# Side-chain substitutions in a minibinder for dihydroneopterin triphosphate pyrophosphatase

The site on this Chitinibacteraceae dihydroneopterin triphosphate pyrophosphatase posed a problem of mixed chemistry. Aromatic and aliphatic side chains lay beside acidic and polar ones, across strands, a helix and a C-terminal loop. A binder had to cover nonpolar surface without leaving polar groups short of partners.

Target sequence: MRRPLSVHVFLVCQHEQQLQYLILHRKPRPELDLPAFHQGVSGALEHGEQFADAALREVREETGYALDEVWPTGYAHAFAIKPQWRAHYGPGPQQVEEHVFVGDVTGRGNPVLSEEHGAWQWLTLQQALSLLDYGHVRECLLQADQFLSTQRVPTA

Starting minibinder, 67 residues: SERRAQLEEWMRRHGVTGAAADRLREVYDELPLSFEAFEAIYREHGFESAAELISYLSFLRFVQRLR

Here is the predicted structure of the unmutated complex.
């Protein structure tokens, strides 16, 4: 059974003093009534995983990046399990809880996508917000960007 | 240096050894934190492990590079 716990990871790189997000174009899944759409790296936790472990695994599986860490933004949200997905989740859970992470891939080159994705783009925040199909994904990206922009290293 | 010696004593008191200690030294040395600021971060965040602390400091290192 697919667990009702998920991660969404926004990978960033700094290119020519500009922060860019990796946005993936996921191929359609007609058997699940899912059209093609854009997102970050996303996937369900496997049995026995913590959220950070799932985030690292999904990043490696979907993009080929083998990161040492990803960072929780502190933002989580829930979305309803559609009837078409019921067989994968079983009869109990009604929502998926998704936790948002960021990861840094500056200097690691471009991704190598798994078969479930047809394309990738490096986009600024505003470009990514314009491209993303779903409001809840746009909100996740906004929360990730706010997390990055409000953090400061304390100095002496 | 005194800053580094303070970290070494802190790691001894908190049982941070081996690979975790090596990683902590690496990120600590690259950040412009006083030891006092480092300790304040530790107190304020309630980390459950050295790995969580190290991950947070790695994030701060990344934030510093964005500037």
């Amino acid at each position: 059974m697919r667990r009702p716990l998920s991660v969404h990871v926004f990978l960033v790189c700094q290119h020519e003093q500009q922060l860019q997000y990796l946005i993936l174009h996921r191929k359609p899944r007609p058997e699940l009534d899912l059209p093609a759409f854009h997102q970050g790296v996303s996937g369900a936790l496997e049995h026995g995983e913590q959220f950070a472990d799932a985030a690292l695994r999904e990043v490696r599986e979907e993009t080929g990046y083998a990161l040492d860490e990803v960072w929780p933004t502190g933002y989580a949200h829930a979305f309803a399990i559609k009837p078409q997905w019921r067989a994968h989740y079983g009869p109990g859970p009604q929502q998926v809880e998704e936790h948002v992470f960021v990861g840094d891939v500056t200097g690691r080159g471009n991704p190598v996508l798994s078969e479930e994705h047809g394309a990738w783009q490096w986009l600024t925040l505003q470009q990514a917000l314009s491209l993303l199909d779903y409001g809840h994904v746009r909100e996740c990206l906004l929360q990730a960007d706010q997390f990055l922009s409000t953090q400061r290293v304390p100095t002496a | 240096s005194e800053r580094r010696a303070q970290l070494e004593e802190w790691m001894r008191r908190h049982g941070v050894t081996g690979a975790a200690a090596d990683r902590l030294r690496e990120v600590y040395d690259e950040l412009p934190l006083s030891f006092e600021a480092f300790e304040a971060i530790y107190r304020e965040h309630g980390f459950e492990s050295a790995a969580e602390l190290i991950s947070y400091l790695s994030f701060l290192r990344f934030v510093q590079r964005l500037r």

Nothing described here was made or assayed, and all structures and effects on binding are computed predictions. Each step applied one or two substitutions to the current lead, initially the starting binder, and was compared with it.

## 1. R67Y

The binder's terminal R67 donated a hydrogen bond to the backbone of target Q151 and lay against the like-charged R152. R67Y was flagged as a predicted loss of affinity and was dropped. The variant could not be placed reliably. Tyrosine removed the charge repulsion, but losing arginine's flexible hydrogen-bond donor may have cost more.

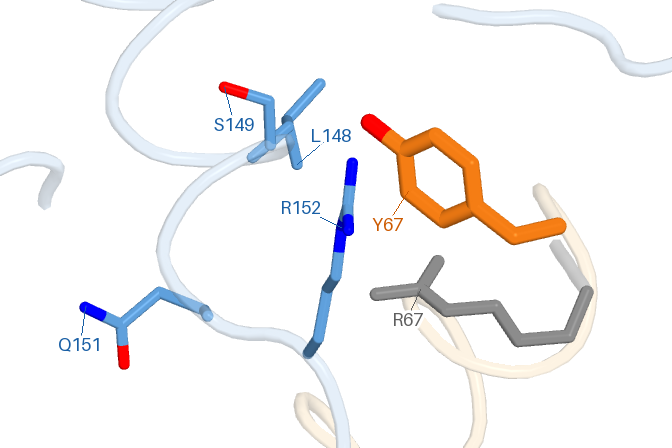
R67Y near target Q151 and R152, with the old side chain gray, the new one orange and target residues blue. Each close-up shows one of several predicted models, with close polar atoms joined by dashes; the text goes by what most predictions agree on, which may be fewer bonds.

## 2. F59W and F62M

In binder helix 4, F59 rested against target W71, F147, L148 and Q151, while F62 met V12, W71, D104 and L148. With F59W and F62M, the modelled grip was far looser, and the lead stood. No dependable complex emerged. Crowding by tryptophan or loss of the ring at 62 could each have been responsible.

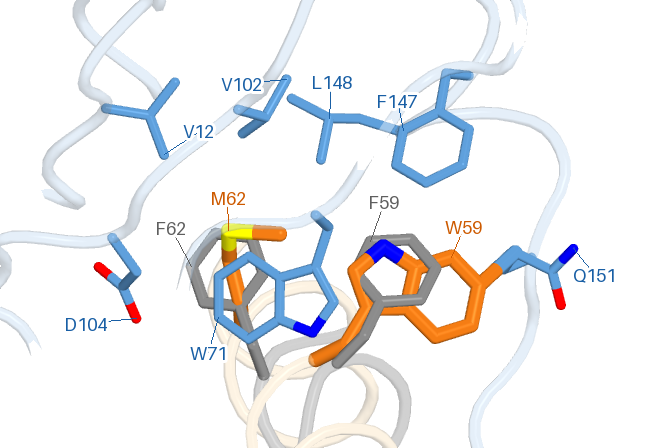
F59W and F62M among target V12, W71, D104, F147 and L148.

## 3. S34V and F59W

Binder loop residue S34 only grazed target A156, whereas F59 occupied the patch around W71 and F147. S34V with F59W was predicted to impair binding and was not kept. The binding geometry was uncertain. A second loss involving W59 suggested that the indole was too bulky, although it was never tried alone.

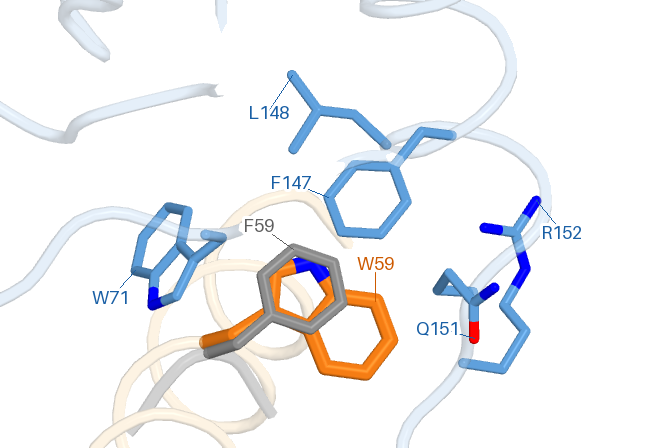
F59W beside target W71, F147, L148 and Q151.

## 4. L31F and F62W

Binder loop residue L31 touched target V153, and F62 lay between V12, W71, D104 and L148. Relative to the current lead, L31F with F62W weakened the computed interaction and was discarded. The model settled on no clear arrangement. Both side chains had grown, and either might have exceeded the available space.

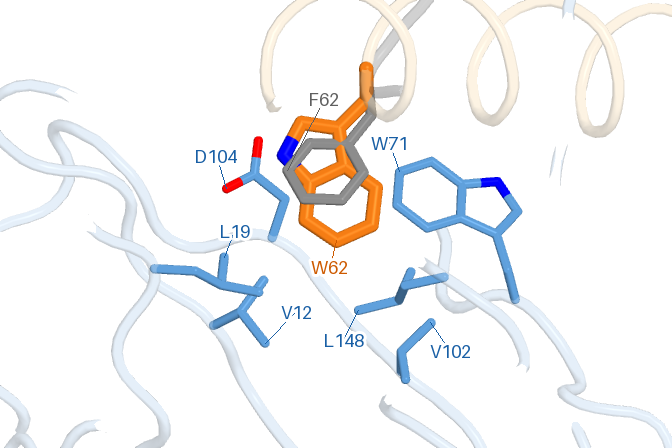
F62W beside target V12, L19, W71, D104 and L148.

## 5. F59M and L66T

F59 covered target W71, F147, L148 and Q151, and L66, late in binder helix 4, leaned on Q14. F59M with L66T appeared to help predicted binding, and this variant became the current lead.

M59 retained all of those partners except L148, and T66 still met Q14. Binder I41, S55 and L60 gained contact with target P154, E69 and V153, respectively, while S58 lost its hydrogen bond to E69. Flexible methionine may have let the helix settle, or threonine may have better suited the polar Q14.

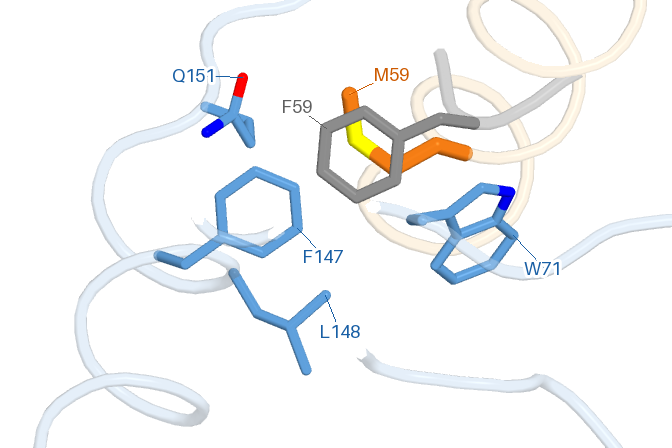
F59M against target W71, F147, L148 and Q151.

## 6. S58R

S58, in binder helix 4, now made only marginal contact with target E69 and W71. S58R seemed not to matter for predicted binding and was not adopted. R58 formed a salt bridge with E69, but binder R23 lost its own, and L60 left target V153. One ion pair had apparently just replaced another.

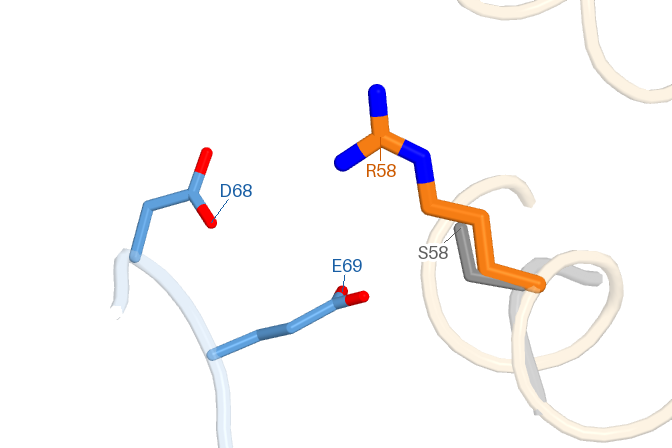
S58R near target D68 and E69.

## 7. Q64F and R65Y

Near the end of binder helix 4, Q64 skimmed target V153, and R65 brushed Q14 and Q17. Q64F with R65Y registered as a likely neutral change in computed affinity, so the lead was retained. F64 lay against V153 and Y65 made a backbone hydrogen bond with Q14. These peripheral contacts may have been too exposed to contribute much.

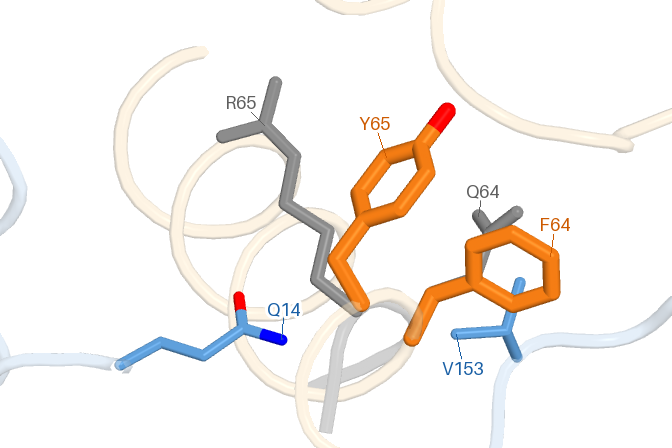
Q64F and R65Y near target V153 and Q14.

## 8. S55Q and V63T

In binder helix 4, S55 touched target E69 and made a backbone hydrogen bond with W71, while V63 contacted Q151. The S55Q and V63T variant's predicted hold was much looser, and it was rejected. Its position on the target was unresolved. Glutamine may have been too long for a close approach, or threonine may have put a hydroxyl where a methyl fitted better.

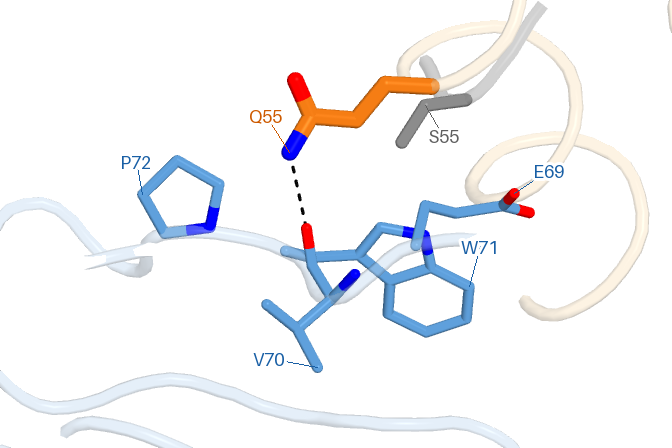
S55Q beside target E69, V70, W71 and P72.

## 9. R23Y

R23, in binder helix 2, formed a salt bridge with target E69. R23Y was expected to make little difference to binding and was not carried forward. Y23 hydrogen-bonded to E69, as did binder S55 and S58, and S58 also bonded to target W71. Neutral donors evidently could compensate for the ion pair.

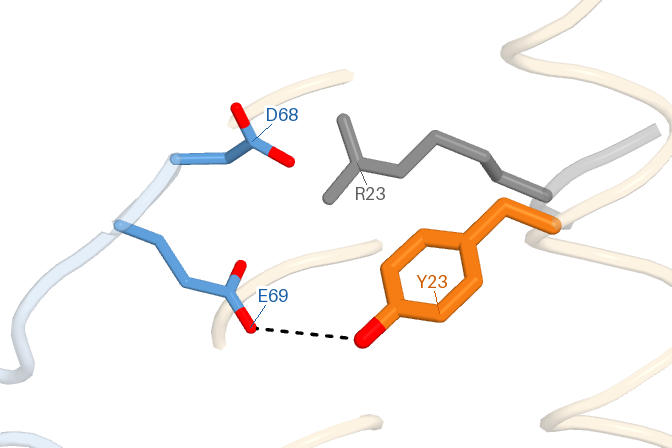
R23Y near target D68 and E69.

## 10. M59N

Binder M59 lay against target W71, F147 and Q151. Compared with the current lead, M59N made the predicted interaction far weaker and was dropped. No trustworthy bound structure was obtained. This single substitution implied that a short, polar amide could not replace a nonpolar chain against the aromatic rings.

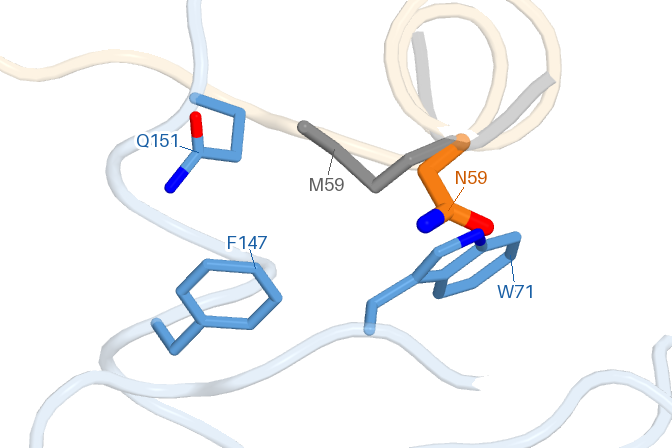
M59N, laid onto the earlier design's pose, beside target W71, F147 and Q151.

## 11. I41V and F62M

I41, in binder helix 3, touched target P154. Binder F62 contacted V12, Q14, L19, W71, D104 and L148, with a backbone hydrogen bond to Q14. I41V with F62M appeared to hurt modelled binding severely, and the lead stood. The complex was poorly defined. M62 had now featured in two large losses, pointing toward a need for the ring, though the shorter V41 may have contributed.

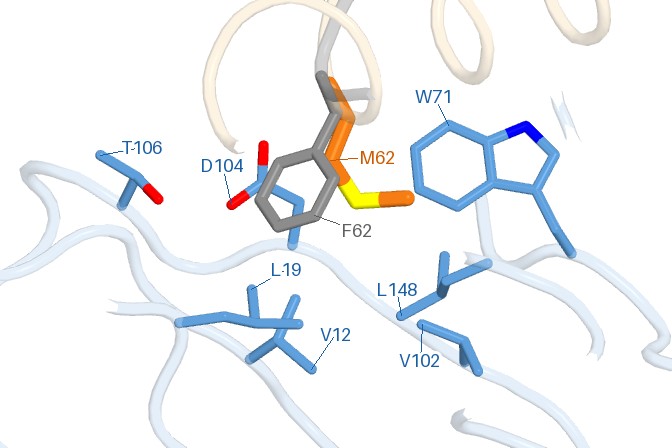
F62M among target V12, L19, W71, D104 and L148.

## 12. R23Y and L60Q

Binder R23 paired with target E69, and L60, in helix 4, rested on V153. R23Y with L60Q was judged highly detrimental to predicted binding and was discarded. The variant lacked a credible placement. Because R23Y alone had been neutral, L60Q was the likely cause, presumably by presenting an amide to the nonpolar valine.

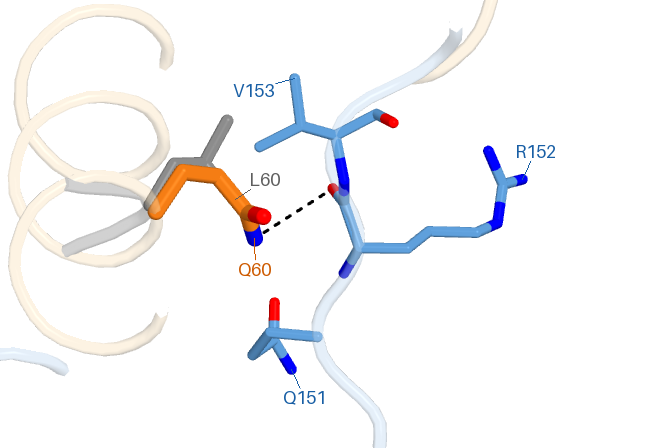
L60Q near target Q151, R152 and V153.

## 13. I41F and L60I

Binder I41 and L60 met the target's C-terminal loop at P154 and V153, respectively. I41F with L60I was marked as a predicted affinity gain and became the current lead.

F41 stayed on P154, while I60 spanned R152, V153 and P154. Binder L33 added target V153 and A37 reached T155 and A156, although S55 stopped packing against E69 and F62 left L148. Broader nonpolar coverage of the loop plausibly explained the gain, which could not be assigned to either substitution alone.

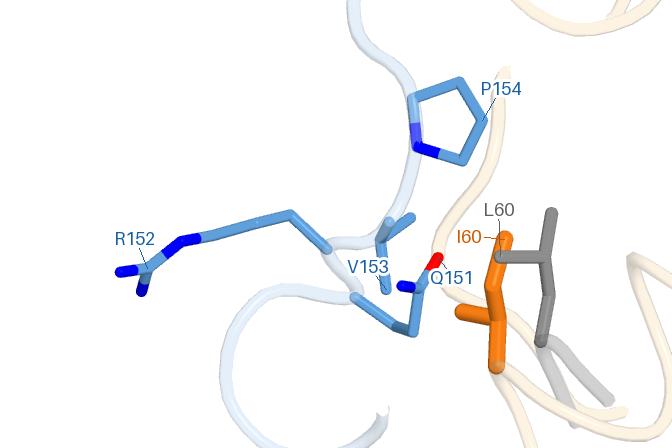
L60I along target Q151, R152, V153 and P154.

## 14. P32M and L33F

In the binder loop, P32 touched target V153, and L33 touched V153 and P154. With P32M and L33F, the computed grip loosened greatly, and neither was kept. M32 shifted to P154 and F33 to A156. Binder I60 exchanged P154 for Q151, and A37 lost T155. Removing the rigid proline or adding a bulky ring may have pushed the two loops out of register.

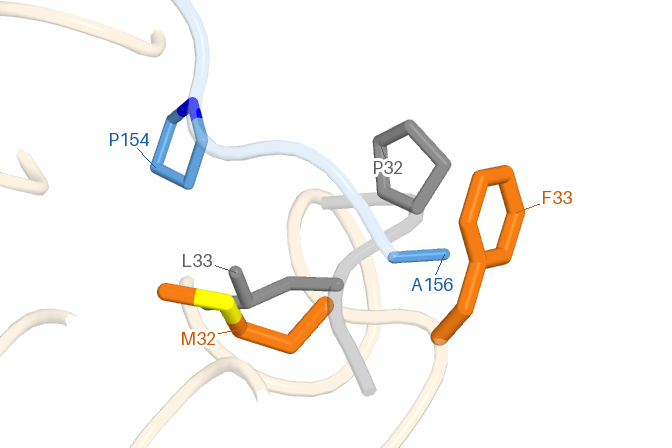
P32M and L33F near target P154 and A156, with the old binder laid onto the new pose.

## 15. L33M

Binder L33 bridged target V153 and P154. L33M was predicted to improve binding and became the current lead. M33 contacted only P154, but binder A37 also reached that proline, and Y56 gained target Q151 as V63 lost it. An unbranched, flexible chain may have allowed neighbouring residues to seat more closely.

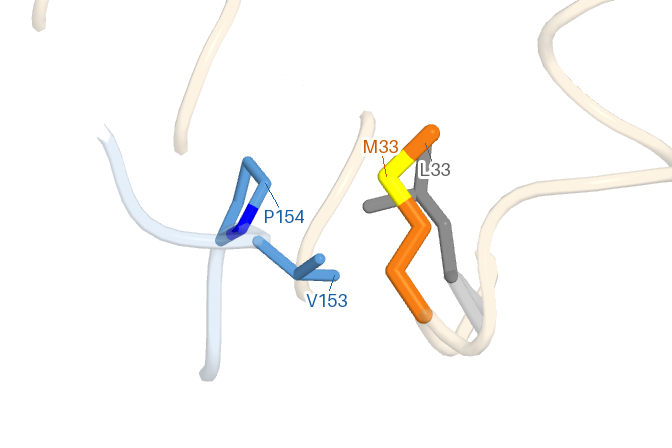
L33M beside target V153 and P154.

## 16. R23Q and F62L

Binder R23 held its salt bridge with target E69, and F62 contacted V12, C13, Q14, L19, W71 and D104. Against the current lead, R23Q with F62L gave a weaker predicted interaction and was rejected.

Q23 had no stable partner, and L62 kept only Q14, L19 and D104. Binder Y56 left target Q151 and R67 lost a hydrogen bond to the S149 backbone, while S55 gained one to W71 and T66 reached Q17 and Q18. Leucine probably underfilled the pocket, though losing the donor at 23 may also have mattered.

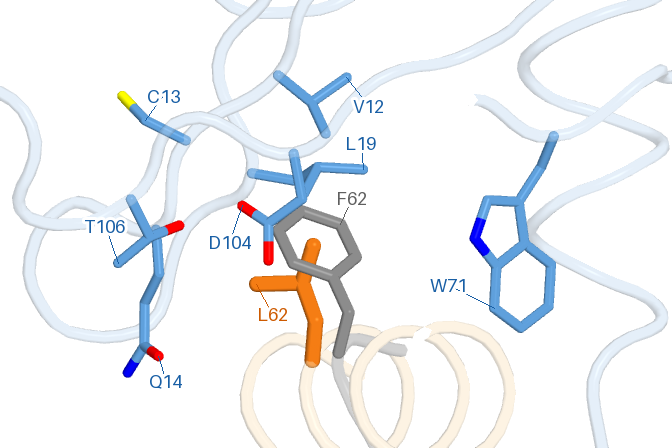
F62L among target V12, C13, Q14, L19, W71 and D104.

## 17. M59L and R67K

Binder M59 touched target W71, F147, L148 and Q151, while R67 hydrogen-bonded to the S149 backbone near R152. M59L with R67K seemed to harm predicted binding substantially and was not adopted.

L59 lost L148, and K67 merely grazed target Q17. Binder A37 left P154, Y56 left Q151 and F62 left C13, although F62 regained L148 and its Q14 hydrogen bond, and V63 regained Q151. M59 had also lacked L148 contact in step 5, so the lost arginine hydrogen bond was an attractive explanation, but leucine's branching could not be excluded.

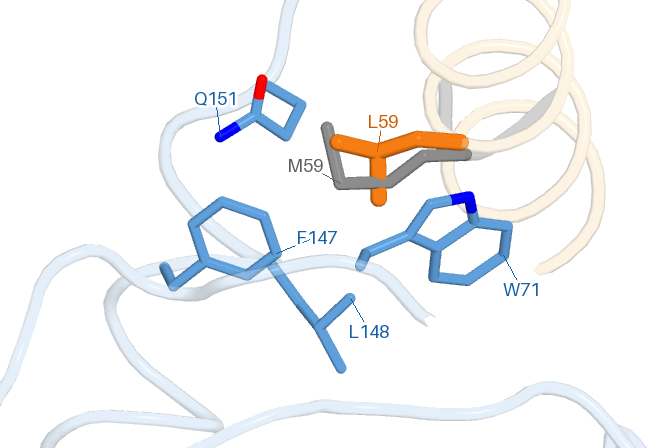
M59L against target W71, F147, L148 and Q151.

## Final design and what the predictions favor

The best design came from step 15 and carried L33M, I41F, F59M, L60I and L66T. It was predicted to bind far better than the starting binder, with a confidently modelled interface.

Final sequence: SERRAQLEEWMRRHGVTGAAADRLREVYDELPMSFEAFEAFYREHGFESAAELISYLSMIRFVQRTR

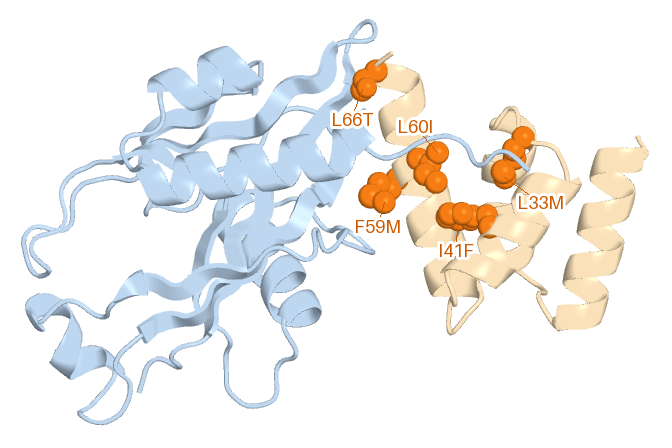
The final complex, with the target pale blue, the binder pale orange and side chains that differ from the start as orange spheres.

The predictions favored an interface centred on binder helix 4. Position 59 needed a nonpolar side chain against target W71, F147 and L148. Methionine featured in the best design, asparagine was strongly disfavored, and tryptophan and leucine appeared only in losing pairs. Phenylalanine was preferred at 62, between target V12, L19 and W71, although its replacements were always accompanied by another substitution.

The target's C-terminal loop, V153 to A156, called for nonpolar cover from binder P32, M33, A37, F41 and I60. The models argued against a polar residue at 60 and against replacing P32 while making 33 aromatic.

At the polar edges, the predictions favored arginine or tyrosine at binder 23 as a donor to target E69, and arginine at 67 to reach the target backbone. They also supported keeping S55 and V63, with T66 beside target Q14. A further arginine aimed at E69, or aromatic rings at binder 64 and 65, brought no predicted benefit.